Substitutions in a minibinder against an antibiotic biosynthesis monooxygenase

The starting design is an 80-residue helical minibinder that lays its third helix across helix, loop and strand residues of its target, an antibiotic biosynthesis monooxygenase from Actinomycetes. All structures here are predicted, and the binding outcomes are computed from their interfaces, not measured.

Target sequence: MVTSYGRESRCSRGILMAIRHIITIQVAPGRAADFADAFKPLKAAAQQEEGCEQYDLFQNLDAPDTLLMLERWTSQALLDEHTHRERTTNAALIEALIALWAPGTTPKLERYED

Starting design: SEIARKVIARMSDRLKDFVRETVEYAKENGLSDRFVAFMIYIFLKENPDEKERSLGELVDLNDPDKQIEVLLEVAKILAQ

Computed backbone of the complex, before any changes:
């Protein structure tokens, strides 16, 4: 009973597993503030979407051109809707961020279920 | 390239359809090839079984830059 058998069962159902993204982004040298500004409208849009529990940008204090983005979504289905908006209605906001990546780099995305 | 064609041969119909739809949308809306490749990259992160089967033996899965390079070629081939 202490092993949270009900909790474990619900977590392993796949229906209510939250999805966490951790995204490490190299920005073009000296462009972290520009990236943060370009991120604001995407964050504002994401925060109005159902299921968005976190959508935050952080800067590595020892490496200021390295940014970390943390997302948390209540379900895969709601994250899929967000991702669909990224490639459709919010595509221009994504393009603006891509333009600020360090040349020749791609963000590293780590995906976790919790 | 040979790598991109091998990747395509291993892709599911669902992934092929996703790529074609994404390329068509990008053409209609003036979105970049990097945008398309990144959307495919995100799709594969959300679908790890598909990523492993389509890329796993052919591309280093810890190298996002190489993955994007190959996915750009895949998109060009599937857009024909």
């Amino acid at each position: 009973m202490v092993t949270s058998y009900g909790r474990e069962s619900r977590c392993s159902r796949g229906i209510l597993m939250a999805i966490r993204h951790i995204i490490t982004i190299q920005v073009a040298p000296g462009r972290a503030a520009d990236f943060a500004d370009a991120f604001k409208p995407l964050k504002a849009a994401a925060q109005q979407e159902e299921g968005c529990e976190q959508y935050d940008l952080f800067q590595n204090l020892d490496a200021p051109d390295t940014l970390l983005m943390l997302e948390r979504w209540t379900s895969q289905a709601l994250l899929d809707e967000h991702t669909h908006r990224e490639r459709t209605t919010n595509a221009a906001l994504i393009e603006a961020l891509i333009a600020l990546w360090a040349p020749g780099t791609t963000p590293k995305l780590e995906r976790y279920e919790d | 390239s040979e790598i991109a064609r091998k990747v395509i041969a291993r892709m599911s119909d669902r992934l092929k359809d996703f790529v074609r739809e994404t390329v068509e949308y990008a053409k209609e809306n003036g979105l970049s090839d990097r945008f398309v490749a990144f959307m495919i990259y995100i799709f594969l992160k959300e679908n790890p079984d598909e990523k492993e089967r389509s890329l796993g033996e052919l591309v280093d899965l810890n190298d996002p830059d190489k993955q994007i390079e190959v996915l750009l070629e895949v998109a060009k081939i599937l857009a024909q």

From helix 3, the binder's Arg34, Phe35 and Phe38 cover a patch around target Ile98, while its Lys45 and Glu46 reach the strands. Helix 2 meets target Arg87 and Thr88, the following loop meets target Glu95, and helix 5 rests by target Thr106. Each round makes a substitution in the best binder so far, called the template.

Round 1 is S32N, and computed binding goes down. The binder's Ser32, in the loop before helix 3, hydrogen-bonds to target Glu95 through both backbone and side chain. Asparagine may fit that arrangement poorly, but the variant cannot be placed reliably enough to tell.

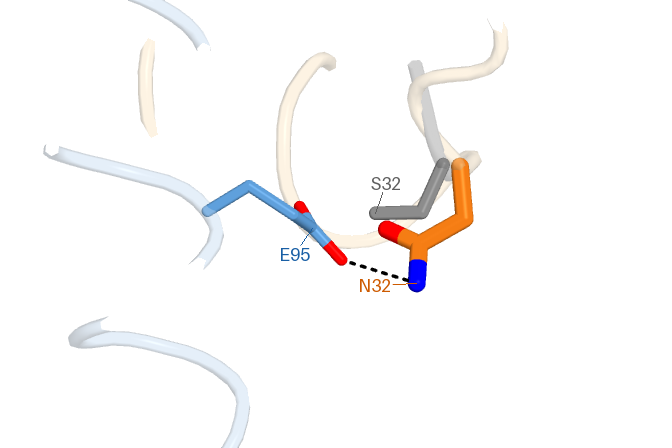
S32N beside target Glu95, with the old side chain in gray, the new one in orange and the target's residues in blue. Only one of the repeated predictions is pictured each time, with dashes for its possible hydrogen bonds; only those that persist from model to model count as bonds in the text.

Round 2, F35T, is predicted to diminish binding greatly. Binder Phe35 lies against target Arg87, Ala91, Ile94 and Ile98, a largely nonpolar surface. Threonine probably covers too little of it, and the variant has no dependable binding position.

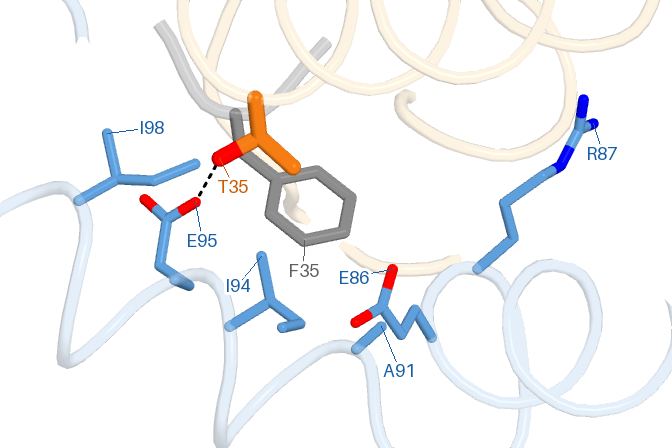
F35T among target Arg87, Ala91, Ile94 and Ile98.

With I42Y in round 3, computed binding falls. Ile42 on binder helix 3 only grazes target Thr83 and Leu109. Tyrosine packs against both and against target His21, to which it also hydrogen-bonds, and binder Arg34 gains a bond to the backbone of target Thr105. These added contacts do not explain the decline.

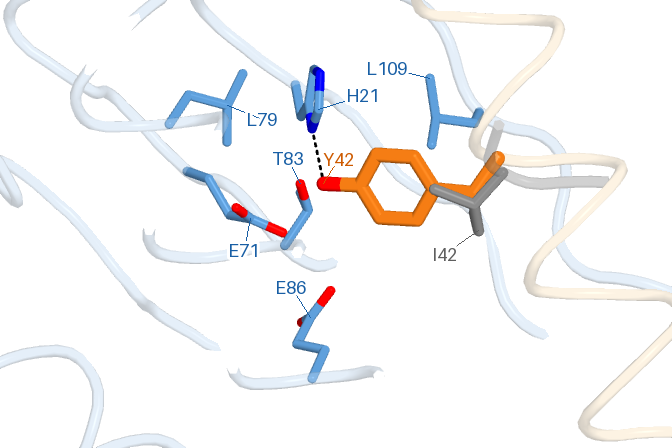
I42Y with target His21, Thr83 and Leu109.

Round 4 makes Y25F, and computed binding goes up sharply. Tyr25 on binder helix 2 touches target Thr88 and hydrogen-bonds to its backbone. Phenylalanine gives up the bond but rests on both Thr88 and Ala91 of the target. A partly buried hydroxyl must shed water, so the plain ring may settle here at less cost. This variant becomes the template.

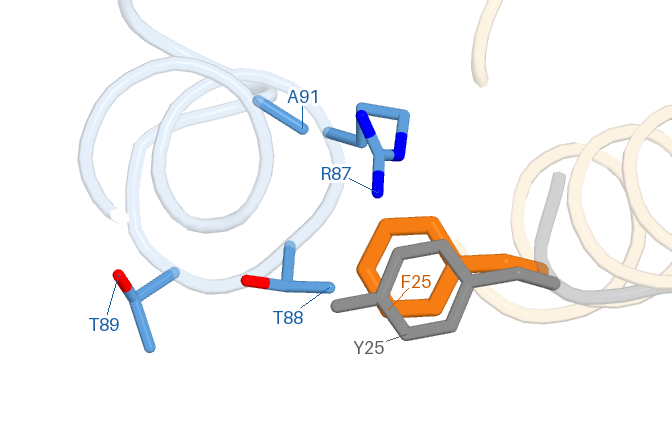
Y25F near target Arg87, Thr88 and Ala91.

F18Y, in round 5, leaves computed binding about level. Either ring on binder helix 2 leans on target Arg87, suggesting that the hydroxyl matters little. Binder Thr22 picks up packing and a hydrogen bond with the same arginine, to no evident benefit. The template keeps Phe18.

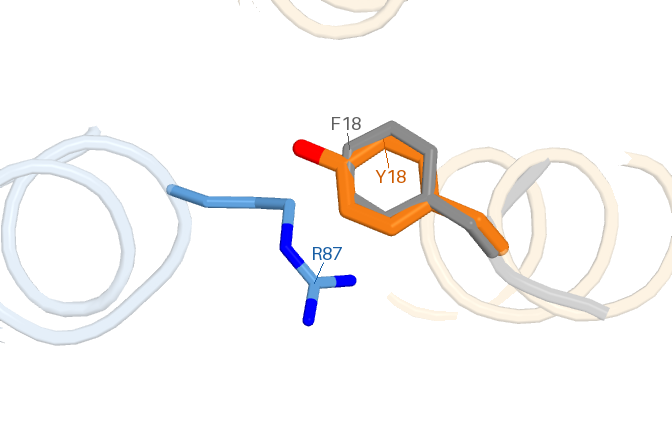
F18Y next to target Arg87.

In round 6, M39L sends computed binding far down. Both side chains reach target Arg87 from helix 3, but with leucine the binder's Leu31, Phe35 and Phe38 lose touch with target Ala91, Arg87 and Thr106, respectively. Branched leucine may disturb the seating of the helix where flexible methionine adapts.

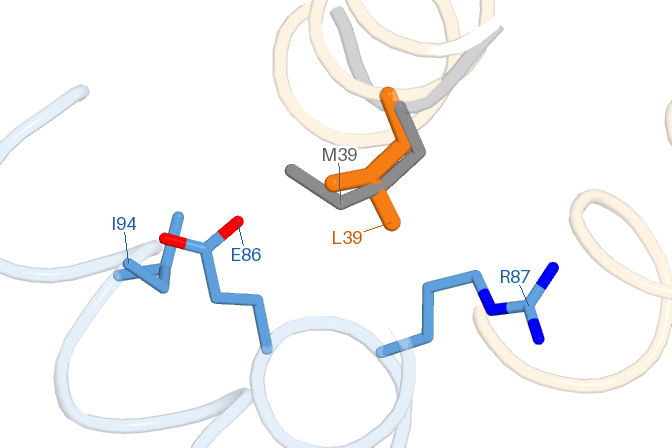
M39L with target Glu86, Arg87 and Ile94.

Round 7 tries S32R, which is predicted to diminish binding severely. Arginine forms a salt bridge with target Glu95 and reaches target Ala99, but serine's hydrogen bonds are gone, and binder Leu31 comes off target Ala91. Pairing opposite charges apparently cannot replace the close fit of the loop.

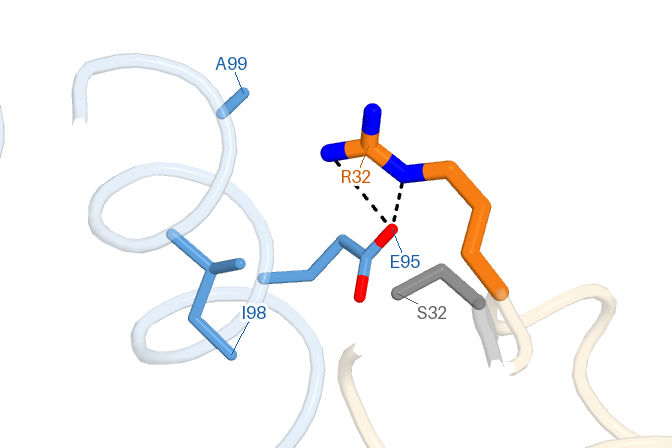
S32R by target Glu95, Ile98 and Ala99.

Round 8 is F35I, and computed binding drops steeply. The variant has no trustworthy placement to compare with phenylalanine's seat around target Ile94 and Ile98. Since isoleucine is nonpolar and still fares like threonine, the site seems to need the size or flat shape of the ring.

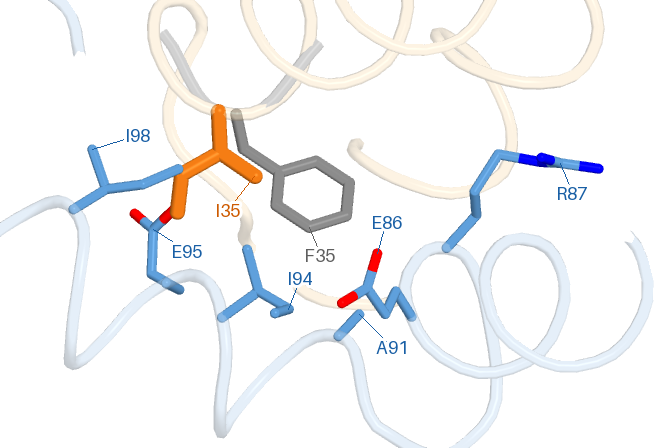
F35I laid onto the template's pose, with target Arg87, Ala91, Ile94 and Ile98.

After Y41K in round 9, computed binding is essentially unchanged. Tyr41 on binder helix 3 only skims target Pro107, Lys108 and Leu109, whereas lysine bonds to the Pro107 backbone and lies against Leu109. Neighbouring binder residues gain packing, but Phe38, Pro64 and Asp65 of the binder each lose a contact with target Thr106. Gains and losses may cancel, and Tyr41 stays.

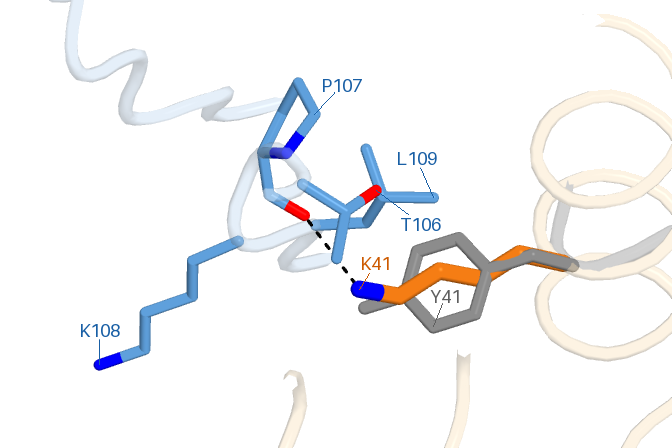
Y41K alongside target Thr106, Pro107, Lys108 and Leu109.

Round 10, F35N, brings a large fall in computed binding. A small polar amide replaces the ring that covers target Ala91, Ile94 and Ile98, and the binder's position becomes uncertain. The result again suggests a need for a broad hydrophobic side chain.

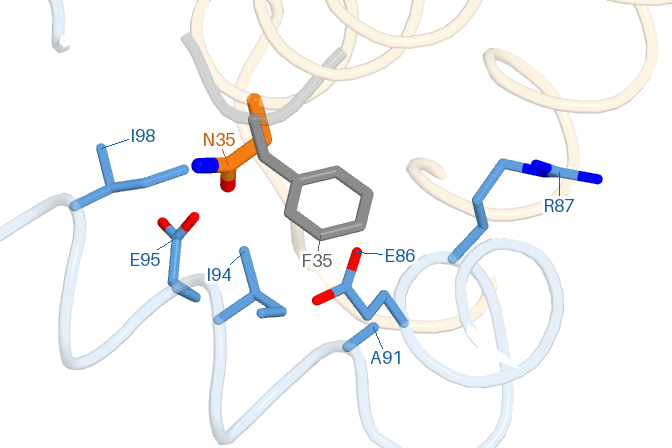
F35N laid onto the template's pose, with target Arg87, Ala91, Ile94 and Ile98.

In round 11, S32Y is predicted to diminish binding greatly. The binder adopts a different pose, in which tyrosine has no lasting contact with the target and serine's bonds to target Glu95 are absent. The ring is probably too bulky for the loop's original position.

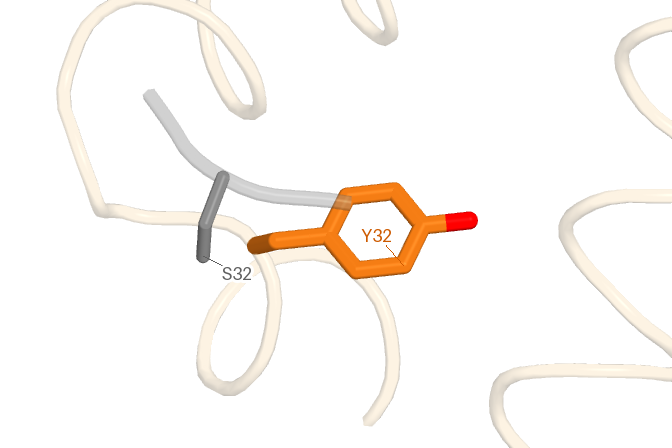
S32Y, with the old binder laid onto the new pose and no target residue close enough to draw.

With S32K in round 12, computed binding goes down. Lysine touches target Glu95 but does not reproduce serine's hydrogen bonds. As with arginine, a long positive side chain appears a poor exchange for a short hydroxyl.

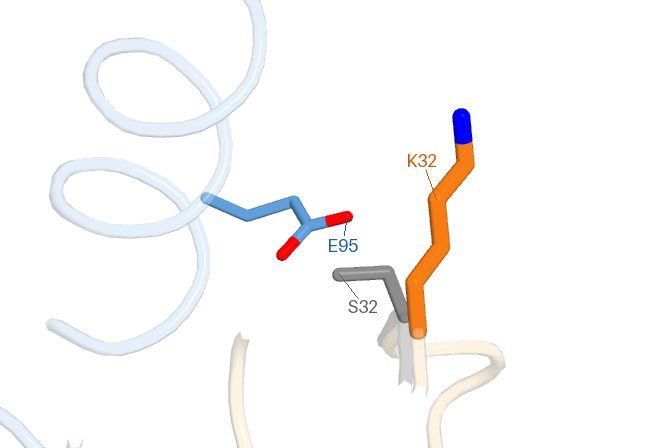
S32K beside target Glu95.

Round 13 makes Y41I, which lowers computed binding. Like tyrosine, isoleucine only brushes the target, here at Thr106 and Leu109. Binder Lys45 gains packing with target Arg111, while binder Phe38 and Pro64 lose theirs with target Thr106. Y41K shares those losses, so the difference may be that isoleucine offers no firm contact of its own in return.

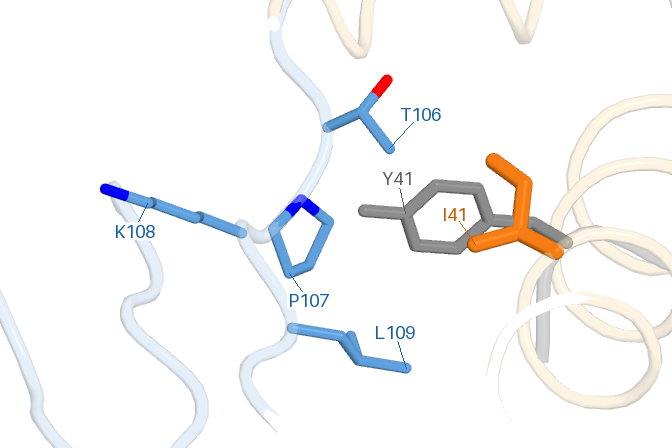
Y41I alongside target Thr106, Pro107, Lys108 and Leu109.

K45F, in round 14, is predicted to boost binding greatly. Lys45 on binder helix 3 touches target Leu109 and bonds to its backbone. Phenylalanine instead spreads over target His21, Leu109, Glu110 and Arg111, and binder Tyr41 now settles against target Thr106 and Leu109. Even charged residues offer nonpolar surface along their side chains, which may be why a ring suits these strands. The template now carries Y25F+K45F.

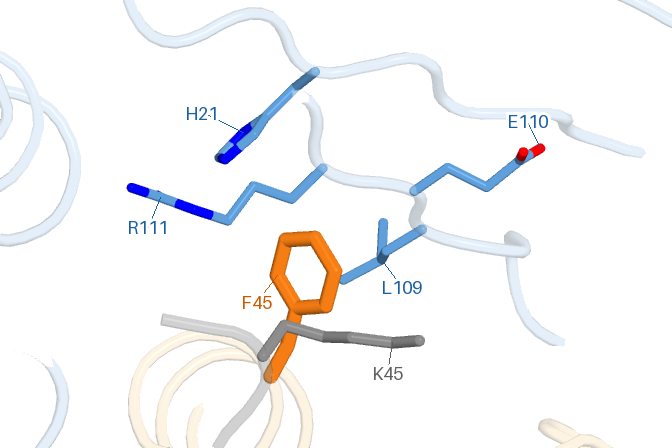
K45F with target His21, Leu109, Glu110 and Arg111.

Round 15 is D49P, and computed binding goes far down. Neither residue, on binder helix 4, keeps a contact with the target. Binder Phe45 loses target His21, although binder Phe38 gains target Leu109. Proline restricts the backbone and lacks an amide hydrogen, so it may act indirectly by shifting the nearby end of helix 3.

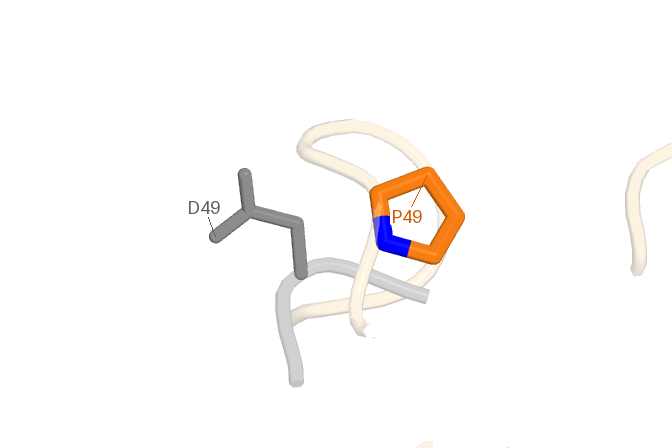
D49P, with the old binder laid onto the new pose and no target residue close enough to draw.

In round 16, I68G raises computed binding. Ile68 on binder helix 5 presses on target Thr106, which glycine hardly reaches. Binder Phe38 gains target Ile94, while binder Glu46 loses packing with target Thr83. Removing bulk may let helix 3 sit better on the nonpolar patch. The substitution joins the template.

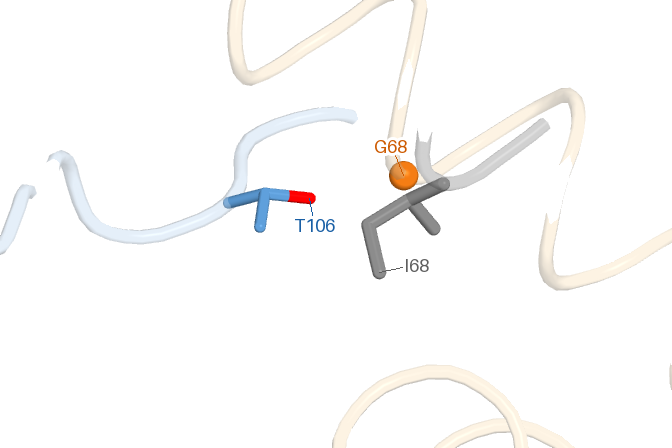
I68G next to target Thr106.

Round 17 tries S32Y on this newer template, and computed binding drops sharply. The serine that bonds to target Glu95 is gone, and no reliable pose emerges. The substitutions adopted since round 11 do not seem to make a ring acceptable in this loop.

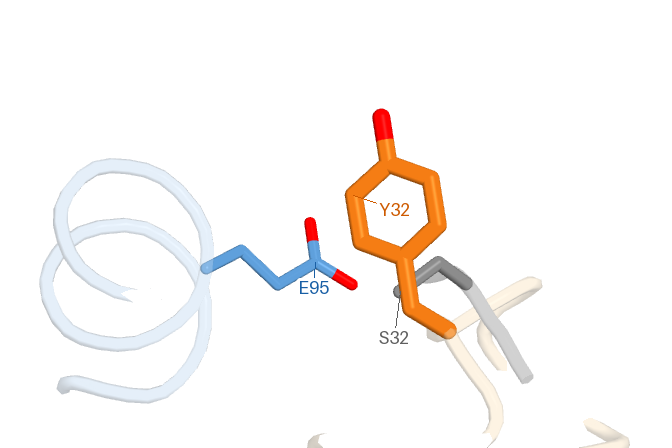
S32Y beside target Glu95.

The best design overall is the round 16 template, Y25F+K45F+I68G. Its interface is predicted with confidence, and its computed binding is far above that of the start.

Final design: SEIARKVIARMSDRLKDFVRETVEFAKENGLSDRFVAFMIYIFLFENPDEKERSLGELVDLNDPDKQGEVLLEVAKILAQ

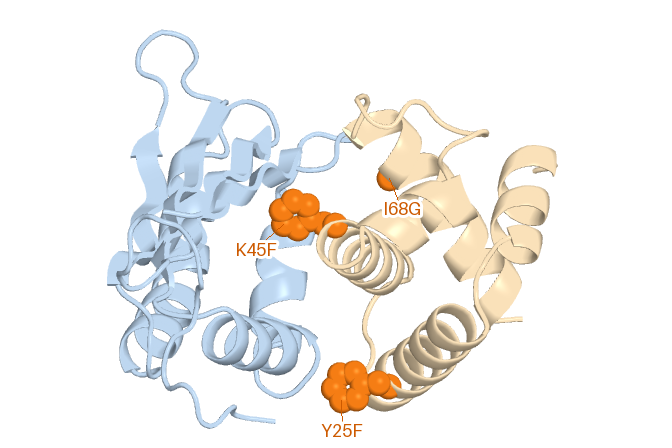
The whole final complex, with the target in pale blue, the binder in pale orange and the Y25F+K45F+I68G positions as orange spheres.

Against this target, the predictions favor a binder that presents aromatic rings across the site. The binder's Phe35 and Phe38 cover the patch at target Ile94 and Ile98, its Phe25 meets target Thr88 and Ala91, and its Phe45 covers the strands around target Leu109. At binder positions 25 and 45, phenylalanine is preferred to the original hydrogen-bonding residues. The predictions also favor a small serine at binder position 32 to bond with target Glu95, flexible methionine at 39 against target Arg87, and glycine over isoleucine at 68 near target Thr106. Binder position 18 accepts phenylalanine or tyrosine, and 41 accepts tyrosine or lysine, at least in the templates where they are compared.

The changes to avoid in the binder, on the same predictions, are larger residues at 32, smaller non-aromatic ones at 35, leucine at 39, isoleucine at 41, tyrosine at 42 and proline at 49. An added hydrogen bond or salt bridge is not enough by itself to raise computed binding.